Client: The target is a Roadblock/LAMTOR2 domain-containing protein from bacterial candidate phyla: MIKEILEKIMEISGVKGVEAITKDGLVIEKLFYENETSDVLGAMVAKINREMEMSIGRSTDTLPIFSTIYTNKHEVLFISKEKFIIVVLAEKNVNIGALIIQIKSVASQIQSQI

The starting antibody Fv is: VH: QVQLQESGPGLVKPSETLSLTCTVSGFSVSKAFWHWVRQAPGKGLEWLGVINSYGFRAYNTPFTSRLTISVDTSKNQFSLKLSSVTAADTAVYYCARPNSENGLHWGQGTLVTVSS VL: EIVLTQSPDFQSVTPKEKVTITCRASQSINIFLHWYQQKPDQSPKLLIKHASELLSGIPSRFSGSGSGTDFTLTINSLEAEDAATYYCQQMGFRSVTFGQGTKLEIK

A model of the two together, with the target as the first chain:
């Protein structure tokens, strides 16, 4: 069920993979064309998200957090929900607007089922 | 370095089932999507389908009734079965995986001839 | 379902001349189109990814351009070793599509 919901993100051209992780960085579900990068990506995002949530100070006014990290080769997008995080790895030229919309939709669908 | 090696019978009789196996070395079959592509003699490349080790699969539309792709994680292999073959199924069959930086990484291919 | 249509199907070319091969997608694929070269009895070899990015070790006489639906592979000074069949390819989550191929021969 969760895996089928995540597949919708994979249908956007330029997406390399998607995962749902716990707030502590444990993988709930993932879909990657090539899985080597995903081994560390969830843990990194969970750490970043935790520091962001601690530093904001008024987390209820700022949830959910949607974040994008730009690197020289890739984009990492994530949305933090109360009990999980959706993490997406994409190519630099991905249609960012379409991807953001789909990530938010997928996160809402998963939240309604857990 | 990842190595892909196709294996199976080179000759299959009409109406029978074509079976091929791709043995993967240097990479876990559980960590990627895996493709079959074929090329009839003198013709272009034709994508057959894709599978991963967690149950995702998709087949090219003309093959949906005849094609089964499967994964054996214990042997680090994935395989193809194409039923009810005819002479039109004579081709070089390639196994391949997506490389997120480089498109597809191909095996060497194996010729399968469908003939009485 | 995305269809890729190449043009021309076949071209006989004099060495040192410029060659242009086109690929048209039935709907936008952004820049996510790849070009392959295939010589007789060999597996396809990736030349260009993402429409214009040459892979390491590919001669600079090869170039690619385009986005959306219209893409071009160019060989600026054809060498004899470039005689081959060329394919464009796109990869979606549920399907992979190849163009029908363009065969180049040396005059």
């Amino acid at each position: 069920m969760i895996k089928e919901i995540l597949e919708k993100i994979m249908e956007i051209s330029g997406v390399k993979g998607v995962e749902a992780i716990t707030k502590d960085g444990l993988v709930i579900e993932k879909l990657f064309y090539e899985n080597e990068t995903s081994d560390v990506l969830g843990a990194m995002v969970a750490k970043i998200n935790r520091e962001m949530e601690m530093s904001i100070g008024r987390s209820t006014d700022t949830l959910p957090i949607f974040s994008t990290i730009y690197t020289n080769k890739h984009e990492v997008l994530f949305i933090s929900k109360e009990k999980f995080i959706i993490v997406v790895l994409a190519e630099k030229n991905v249609n960012i607007g379409a991807l953001i919309i789909q990530i938010k939709s997928v996160a809402s669908q998963i939240q309604s089922q857990i | 370095q990842v190595q892909l090696q196709e294996s199976g019978p080179g000759l299959v009789k009409p109406s029978e089932t074509l079976s091929l196996t791709c043995t993967v070395s240097g990479f876990s079959v559980s960590k990627a999507f895996w493709h079959w592509v074929r090329q009839a003699p003198g013709k272009g490349l034709e994508w057959l389908g894709v599978i991963n080790s967690y149950g995702f699969r998709a087949y090219n539309t003309p093959f949906t009734s005849r094609l089964t792709i499967s994964v054996d994680t214990s042997k680090n292999q994935f395989s193809l079965k194409l039923s009810s073959v005819t002479a039109a199924d004579t081709a070089v069959y390639y196994c391949a995986r997506p490389n997120s930086e480089n498109g597809l990484h191909w095996g060497q291919g194996t010729l399968v001839t469908v003939s009485s | 379902e995305i269809v890729l249509t190449q043009s021309p199907d076949f071209q006989s070319v004099t060495p040192k001349e410029k060659v242009t091969i086109t690929c048209r997608a039935s709907q936008s694929i952004n820049i996510f189109l790849h070009w392959y070269q295939q010589k007789p009895d060999q597996s396809p070899k990736l030349l260009i990814k993402h429409a214009s990015e040459l892979l390491s070790g590919i001669p600079s006489r090869f170039s690619g351009s385009g986005s959306g639906t219209d893409f071009t592979l160019t060989i600026n000074s054809l060498e004899a070793e470039d005689a081959a069949t060329y394919y464009c390819q796109q990869m979606g989550f549920r399907s992979v599509t190849f163009g029908q191929g363009t065969k180049l021969e040396i005059k």

Consultant: All structures and outcomes here come from computation, not experiment.

Client: Numbering sequentially along each chain, give a verdict on heavy P98L: tighter, looser or the same?

Consultant: Tighter, as predicted. In CDR-H3, heavy Pro98 only grazes target Tyr33, whereas leucine rests against it, probably covering more of the aromatic ring. This candidate becomes the incumbent, the basis for further changes.

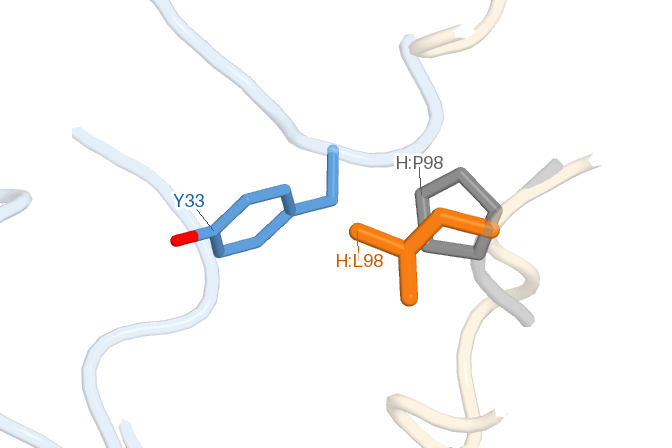
Heavy P98L beside target Tyr33, with the old side chain gray, the new one orange and the target blue. These views use one predicted model apiece and draw its polar contacts as dashes; the text goes by what most predictions agree on, which may be fewer bonds.

Client: Is binding enhanced by heavy K31L with heavy L98P?

Consultant: No, predicted binding is greatly diminished, with no reliable pose. In the incumbent, heavy Lys31 in CDR-H1 meets target Glu36 and forms a backbone hydrogen bond with target Asn35. Leucine may suit that polar patch poorly, but the candidate also undoes the helpful heavy Leu98, so I cannot separate the effects.

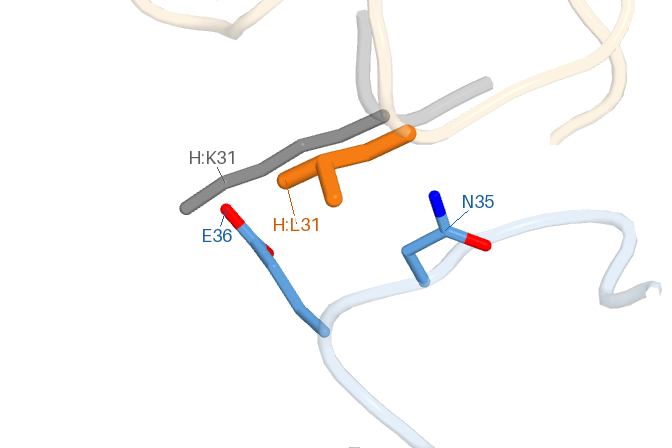
Heavy K31L, overlaid on the earlier pose, near target Asn35 and Glu36.

Client: I need a binder at least as good as the incumbent. Does heavy L98I with light I31T clear that bar?

Consultant: No, it is predicted to fall short. Heavy Ile98 loses leucine's contact with target Tyr33, suggesting that shape matters as well as hydrophobicity. In CDR-L1, light Thr31 trades packing against target Asn93 for a hydrogen bond. Either change could be responsible.

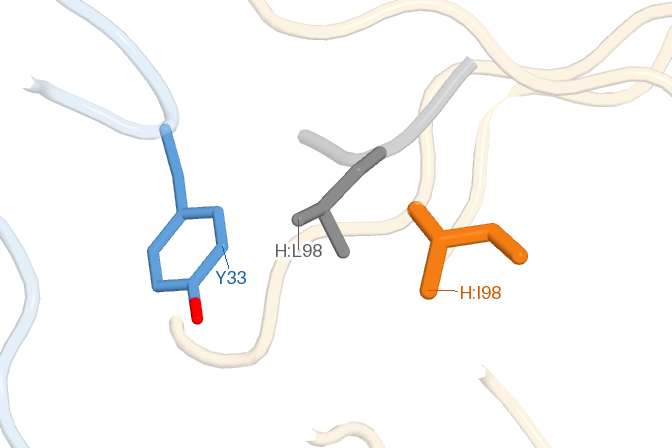
Heavy L98I beside target Tyr33.

Client: What do heavy F33W and heavy N102F do to the strength of the complex?

Consultant: They strengthen it in the model, giving a new incumbent. Heavy Trp33 in CDR-H1 still lies against target Phe32 and Tyr33, but hydrogen-bonds to the backbone of the former instead of the latter. In CDR-H3, heavy Asn102 has no stable partner, while phenylalanine reaches target Gly14, Val15, Lys16, Tyr33 and Glu91. The added aromatic surface plausibly outweighs losses elsewhere, including the salt bridge from light Arg94 to target Glu11, though neither change is tested alone.

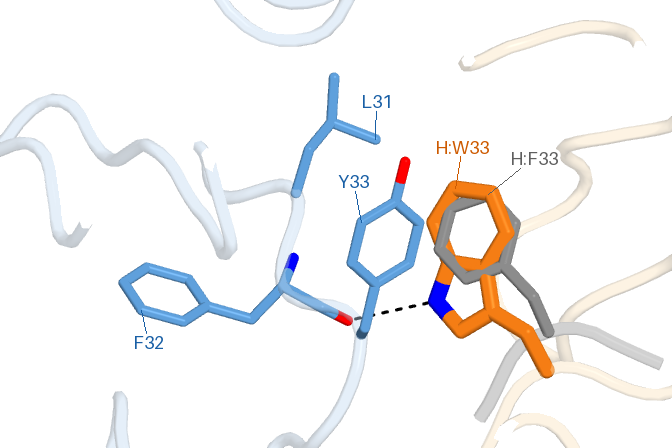
Heavy F33W with target Leu31, Phe32 and Tyr33.

Client: Explain what heavy F56I with light R94F does to binding.

Consultant: It severely impairs predicted binding, leaving no dependable pose. Light Arg94 in CDR-L3 forms a salt bridge with target Glu7, which phenylalanine cannot replace. That is a plausible cost, although heavy Phe56 in CDR-H2 may matter despite only brushing the same glutamate.

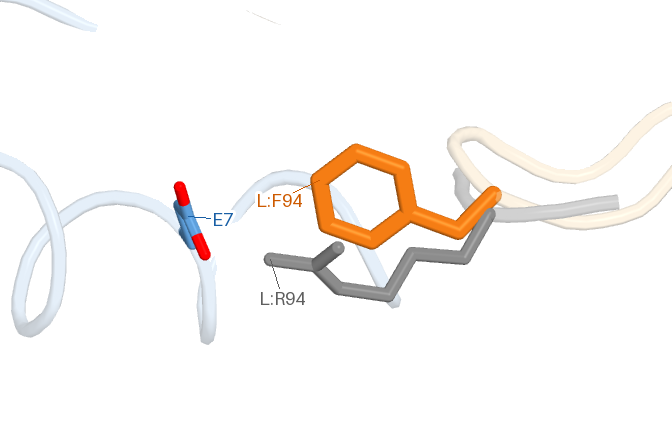
Light R94F, overlaid on the earlier pose, near target Glu7.

Client: Your verdict on heavy L98P with light F93P: tighter, looser or the same?

Consultant: Much looser by prediction, and the placement is uncertain. The candidate removes both the leucine against target Tyr33 and the CDR-L3 ring lying on the target helix at Glu7, Met10 and Glu11. Proline offers less reach and may also distort the light loop.

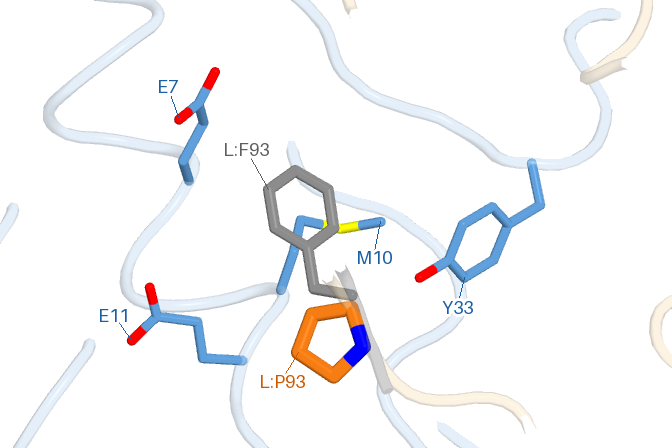
Light F93P, overlaid on the earlier pose, with target Glu7, Met10, Glu11 and Tyr33.

Client: Does pairing heavy F102E with light F93P enhance binding?

Consultant: No, modelled binding drops sharply, with no convincing pose. Besides the same light proline, it puts a negative charge where heavy Phe102 meets a patch containing target Glu91. Repulsion is possible, but its share is unknown.

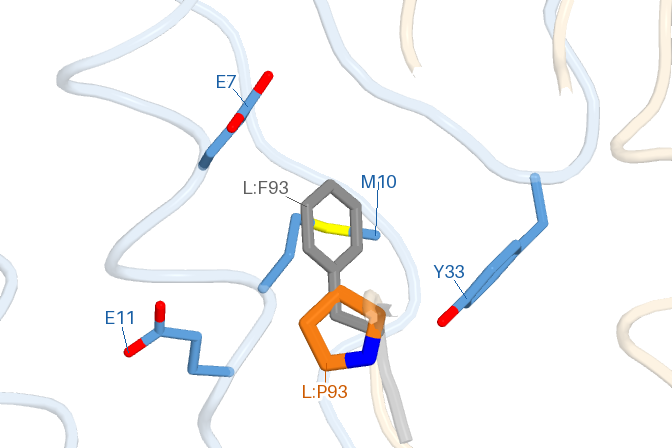
Light F93P with target Glu7, Met10, Glu11 and Tyr33.

Client: Does heavy E101K at least match the incumbent?

Consultant: No, its computed binding falls short. Heavy Glu101 in CDR-H3 sits at the edge of target Lys16 and Glu91, while lysine finds no lasting contact. Reversing the charge may forfeit an attraction to target Lys16.

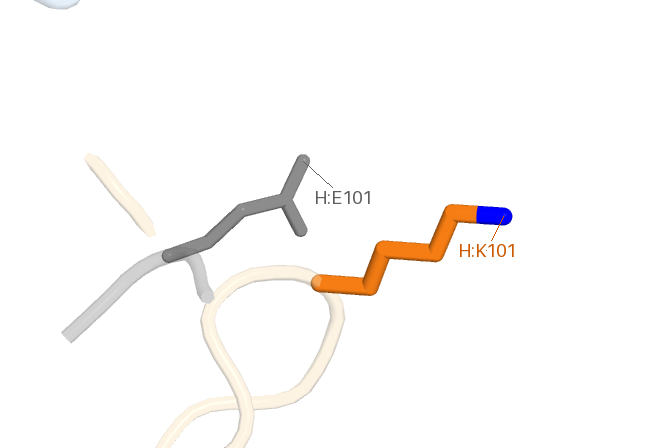
Heavy E101K, with the old binder overlaid on the new pose and no target residue close enough to draw.

Client: What does light F32H do to the strength of the complex?

Consultant: It is predicted to weaken it. Light Phe32 in CDR-L1 spans target loop residues Ser13, Gly14, Glu91 and Asn93. Histidine keeps the first two and hydrogen-bonds to the backbone of target Gly14, which apparently does not repay the lost coverage.

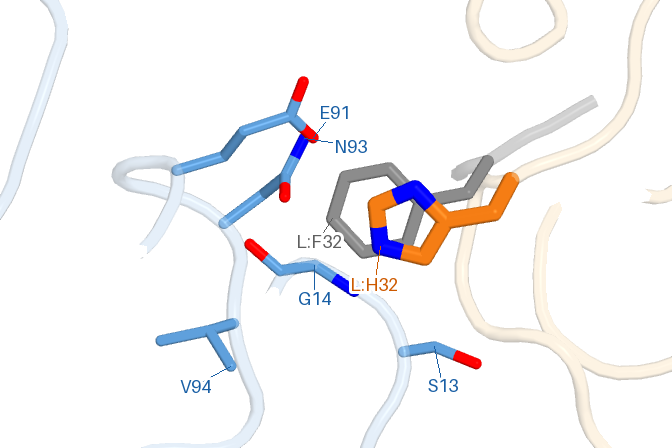
Light F32H with target Ser13, Gly14, Glu91, Asn93 and Val94.

Client: Explain how heavy K31T affects binding.

Consultant: It leaves expected binding about unchanged, and the incumbent stays. Heavy Lys31 makes a salt bridge with target Glu36, whereas threonine only skims target Tyr33 through Glu36. That bridge therefore seems dispensable.

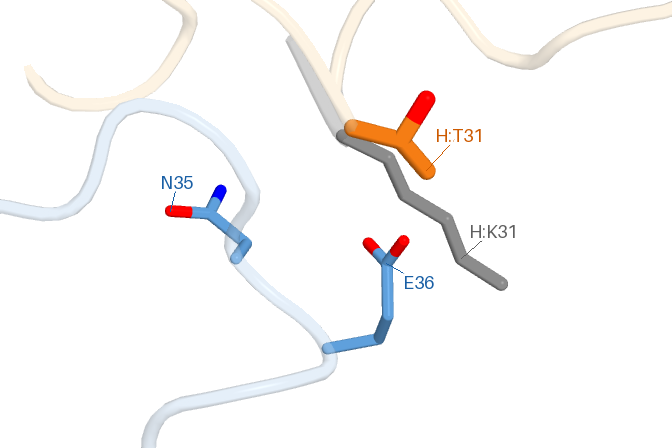
Heavy K31T near target Asn35 and Glu36.

Client: Is heavy S100W with light R94N tighter, looser or the same?

Consultant: Far looser in the prediction, with no trustworthy pose. Heavy Ser100 in CDR-H3 nestles against target Glu34, and its backbone hydrogen-bonds to target Lys16. Tryptophan may crowd that spot, while light Asn94 lacks the charge to pair with target Glu7. Either could explain the drop.

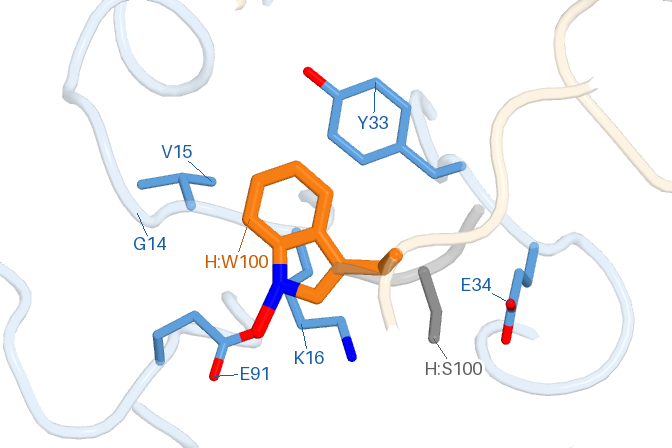
Heavy S100W with target Gly14, Val15, Lys16, Tyr33, Glu34 and Glu91.

Client: Is binding enhanced by light N30Y?

Consultant: No, the model has it diminished. Light Asn30 in CDR-L1 hydrogen-bonds to the backbone of target Asn93. Tyrosine merely leans on that residue, and light Phe32 loses contact with it, so a small polar side chain seems to fit better.

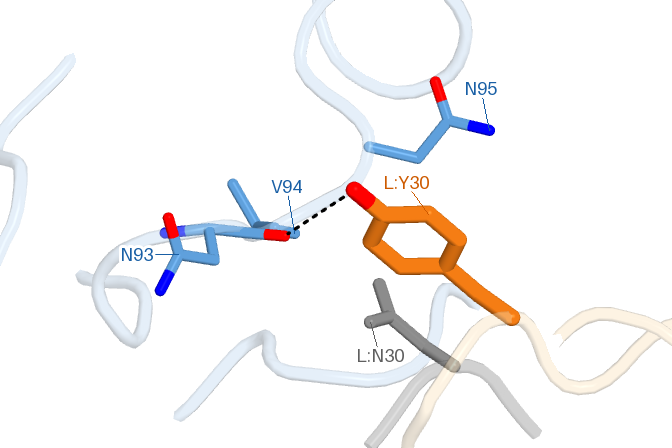
Light N30Y near target Asn93, Val94 and Asn95.

Client: Does heavy F102W with light H50Y clear the incumbent's bar?

Consultant: No, predicted binding is weaker. Heavy Trp102 exchanges phenylalanine's broad packing for a hydrogen bond to target Glu34. In CDR-L2, light Tyr50 keeps histidine's contact with target Glu91 and adds a hydrogen bond. Heavy Leu98 and light Met91 both leave target Tyr33, so lost packing may outweigh the polar gains.

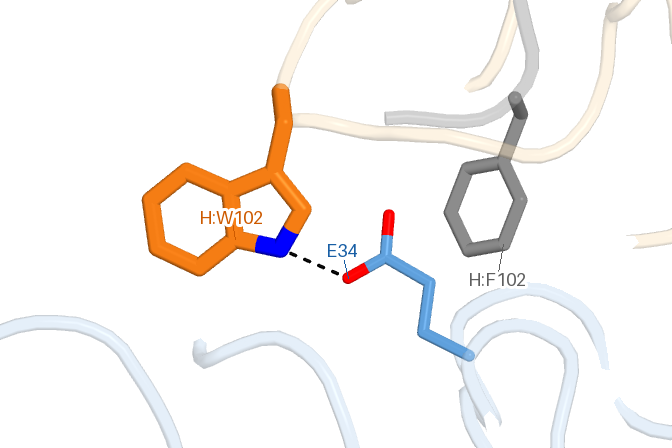
Heavy F102W near target Glu34, with the old binder overlaid on the new pose.

Client: What do heavy A32V and light F93I do to the strength of the complex?

Consultant: They are predicted to strengthen it, and this candidate becomes the incumbent. Heavy Val32 in CDR-H1, like alanine, hardly reaches the target. Light Ile93 holds target Glu7 and Met10 but gives up Glu11. Those contacts do not explain the gain, which may come from resettling nearby: heavy Lys31 regains its backbone bond with target Asn35 and heavy Phe56 meets target Leu31, although heavy Tyr54 loses a hydrogen bond to target Asn35.

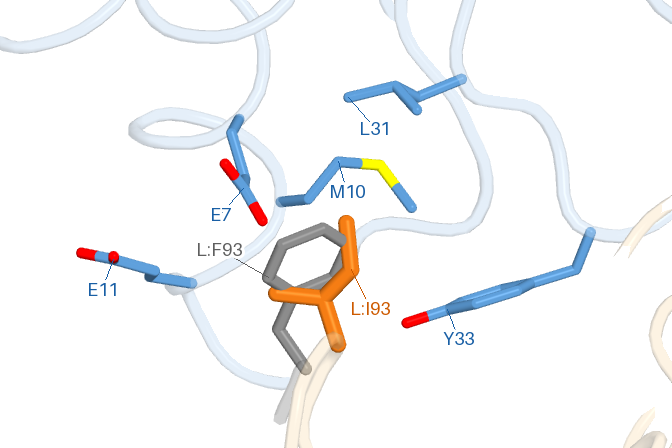
Light F93I with target Glu7, Met10, Glu11, Leu31 and Tyr33.

Client: Explain what heavy F102G with light F32R does to binding.

Consultant: It badly impairs modelled binding, and no credible pose emerges. Heavy Phe102, now resting on target Glu34, loses its side chain, and the light Phe32 ring across the target loops becomes a flexible, charged group. Removing both rings probably sacrifices too much packing.

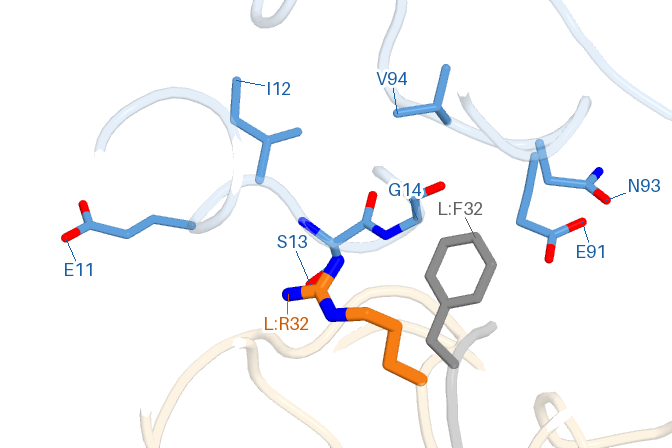
Light F32R, overlaid on the earlier pose, with target residues including Ser13, Gly14, Glu91 and Asn93.

Client: Give a verdict on heavy F56L: tighter, looser or the same?

Consultant: Much looser, according to the prediction. Heavy Phe56 lies against target Leu31 on a strand, whereas leucine meets target Glu7 on the helix. Heavy Trp33 and Tyr54 also acquire contacts, suggesting a shifted fit, though the contacts alone do not explain so large a loss.

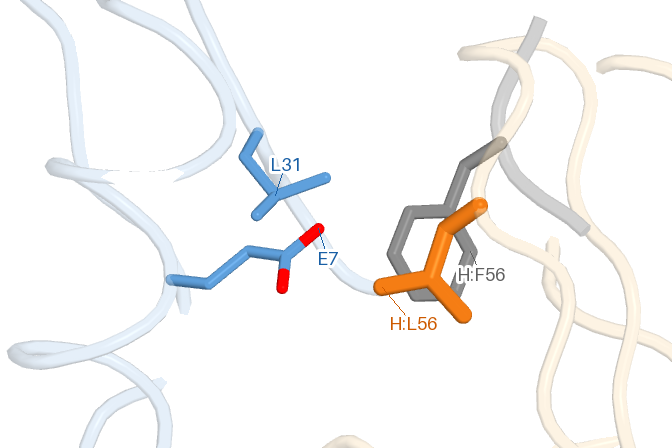
Heavy F56L with target Glu7 and Leu31.

Client: Which design comes out best overall?

Consultant: The one carrying heavy A32V, F33W, P98L and N102F with light F93I. Its predicted binding is far better than the starting design's, with moderate confidence in the interface: VH: QVQLQESGPGLVKPSETLSLTCTVSGFSVSKVWWHWVRQAPGKGLEWLGVINSYGFRAYNTPFTSRLTISVDTSKNQFSLKLSSVTAADTAVYYCARLNSEFGLHWGQGTLVTVSS VL: EIVLTQSPDFQSVTPKEKVTITCRASQSINIFLHWYQQKPDQSPKLLIKHASELLSGIPSRFSGSGSGTDFTLTINSLEAEDAATYYCQQMGIRSVTFGQGTKLEIK

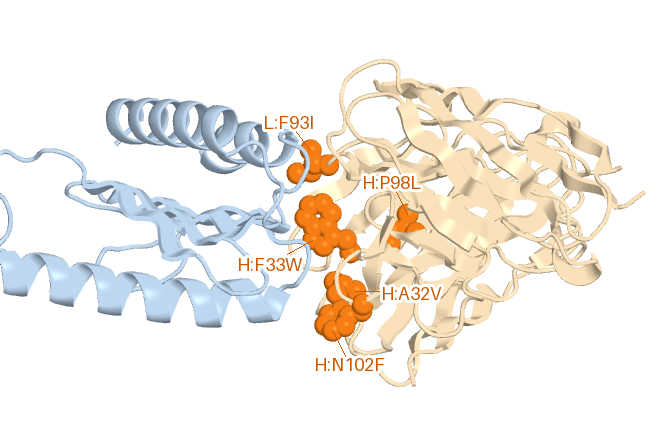
The whole final complex, with the target pale blue, the binder pale orange and side chains that differ from the start as orange spheres.

Client: What does this target want from a binder?

Consultant: The predictions favor well-fitted hydrophobic side chains along target Leu31 to Glu34: leucine at heavy 98, phenylalanine at heavy 56, and the pair of heavy Trp33 and Phe102. At the target loops around Gly14 and Asn93, they favor the ring of light Phe32 and the hydrogen bond from light Asn30.

They also favor heavy Glu101, which pairs with target Lys16 in the final model. The target helix appears to suit hydrophobic light Ile93, introduced alongside heavy Val32, and positive light Arg94, though neither light position is tested alone. Heavy 31 tolerates threonine as well as lysine.

They argue against giving up broad packing for a hydrogen bond, reversing the charge at heavy 101 or replacing the ring at heavy 56. On the weaker evidence of paired changes, they also disfavor proline at light 93, bulk at heavy 100 and a neutral residue at light 94.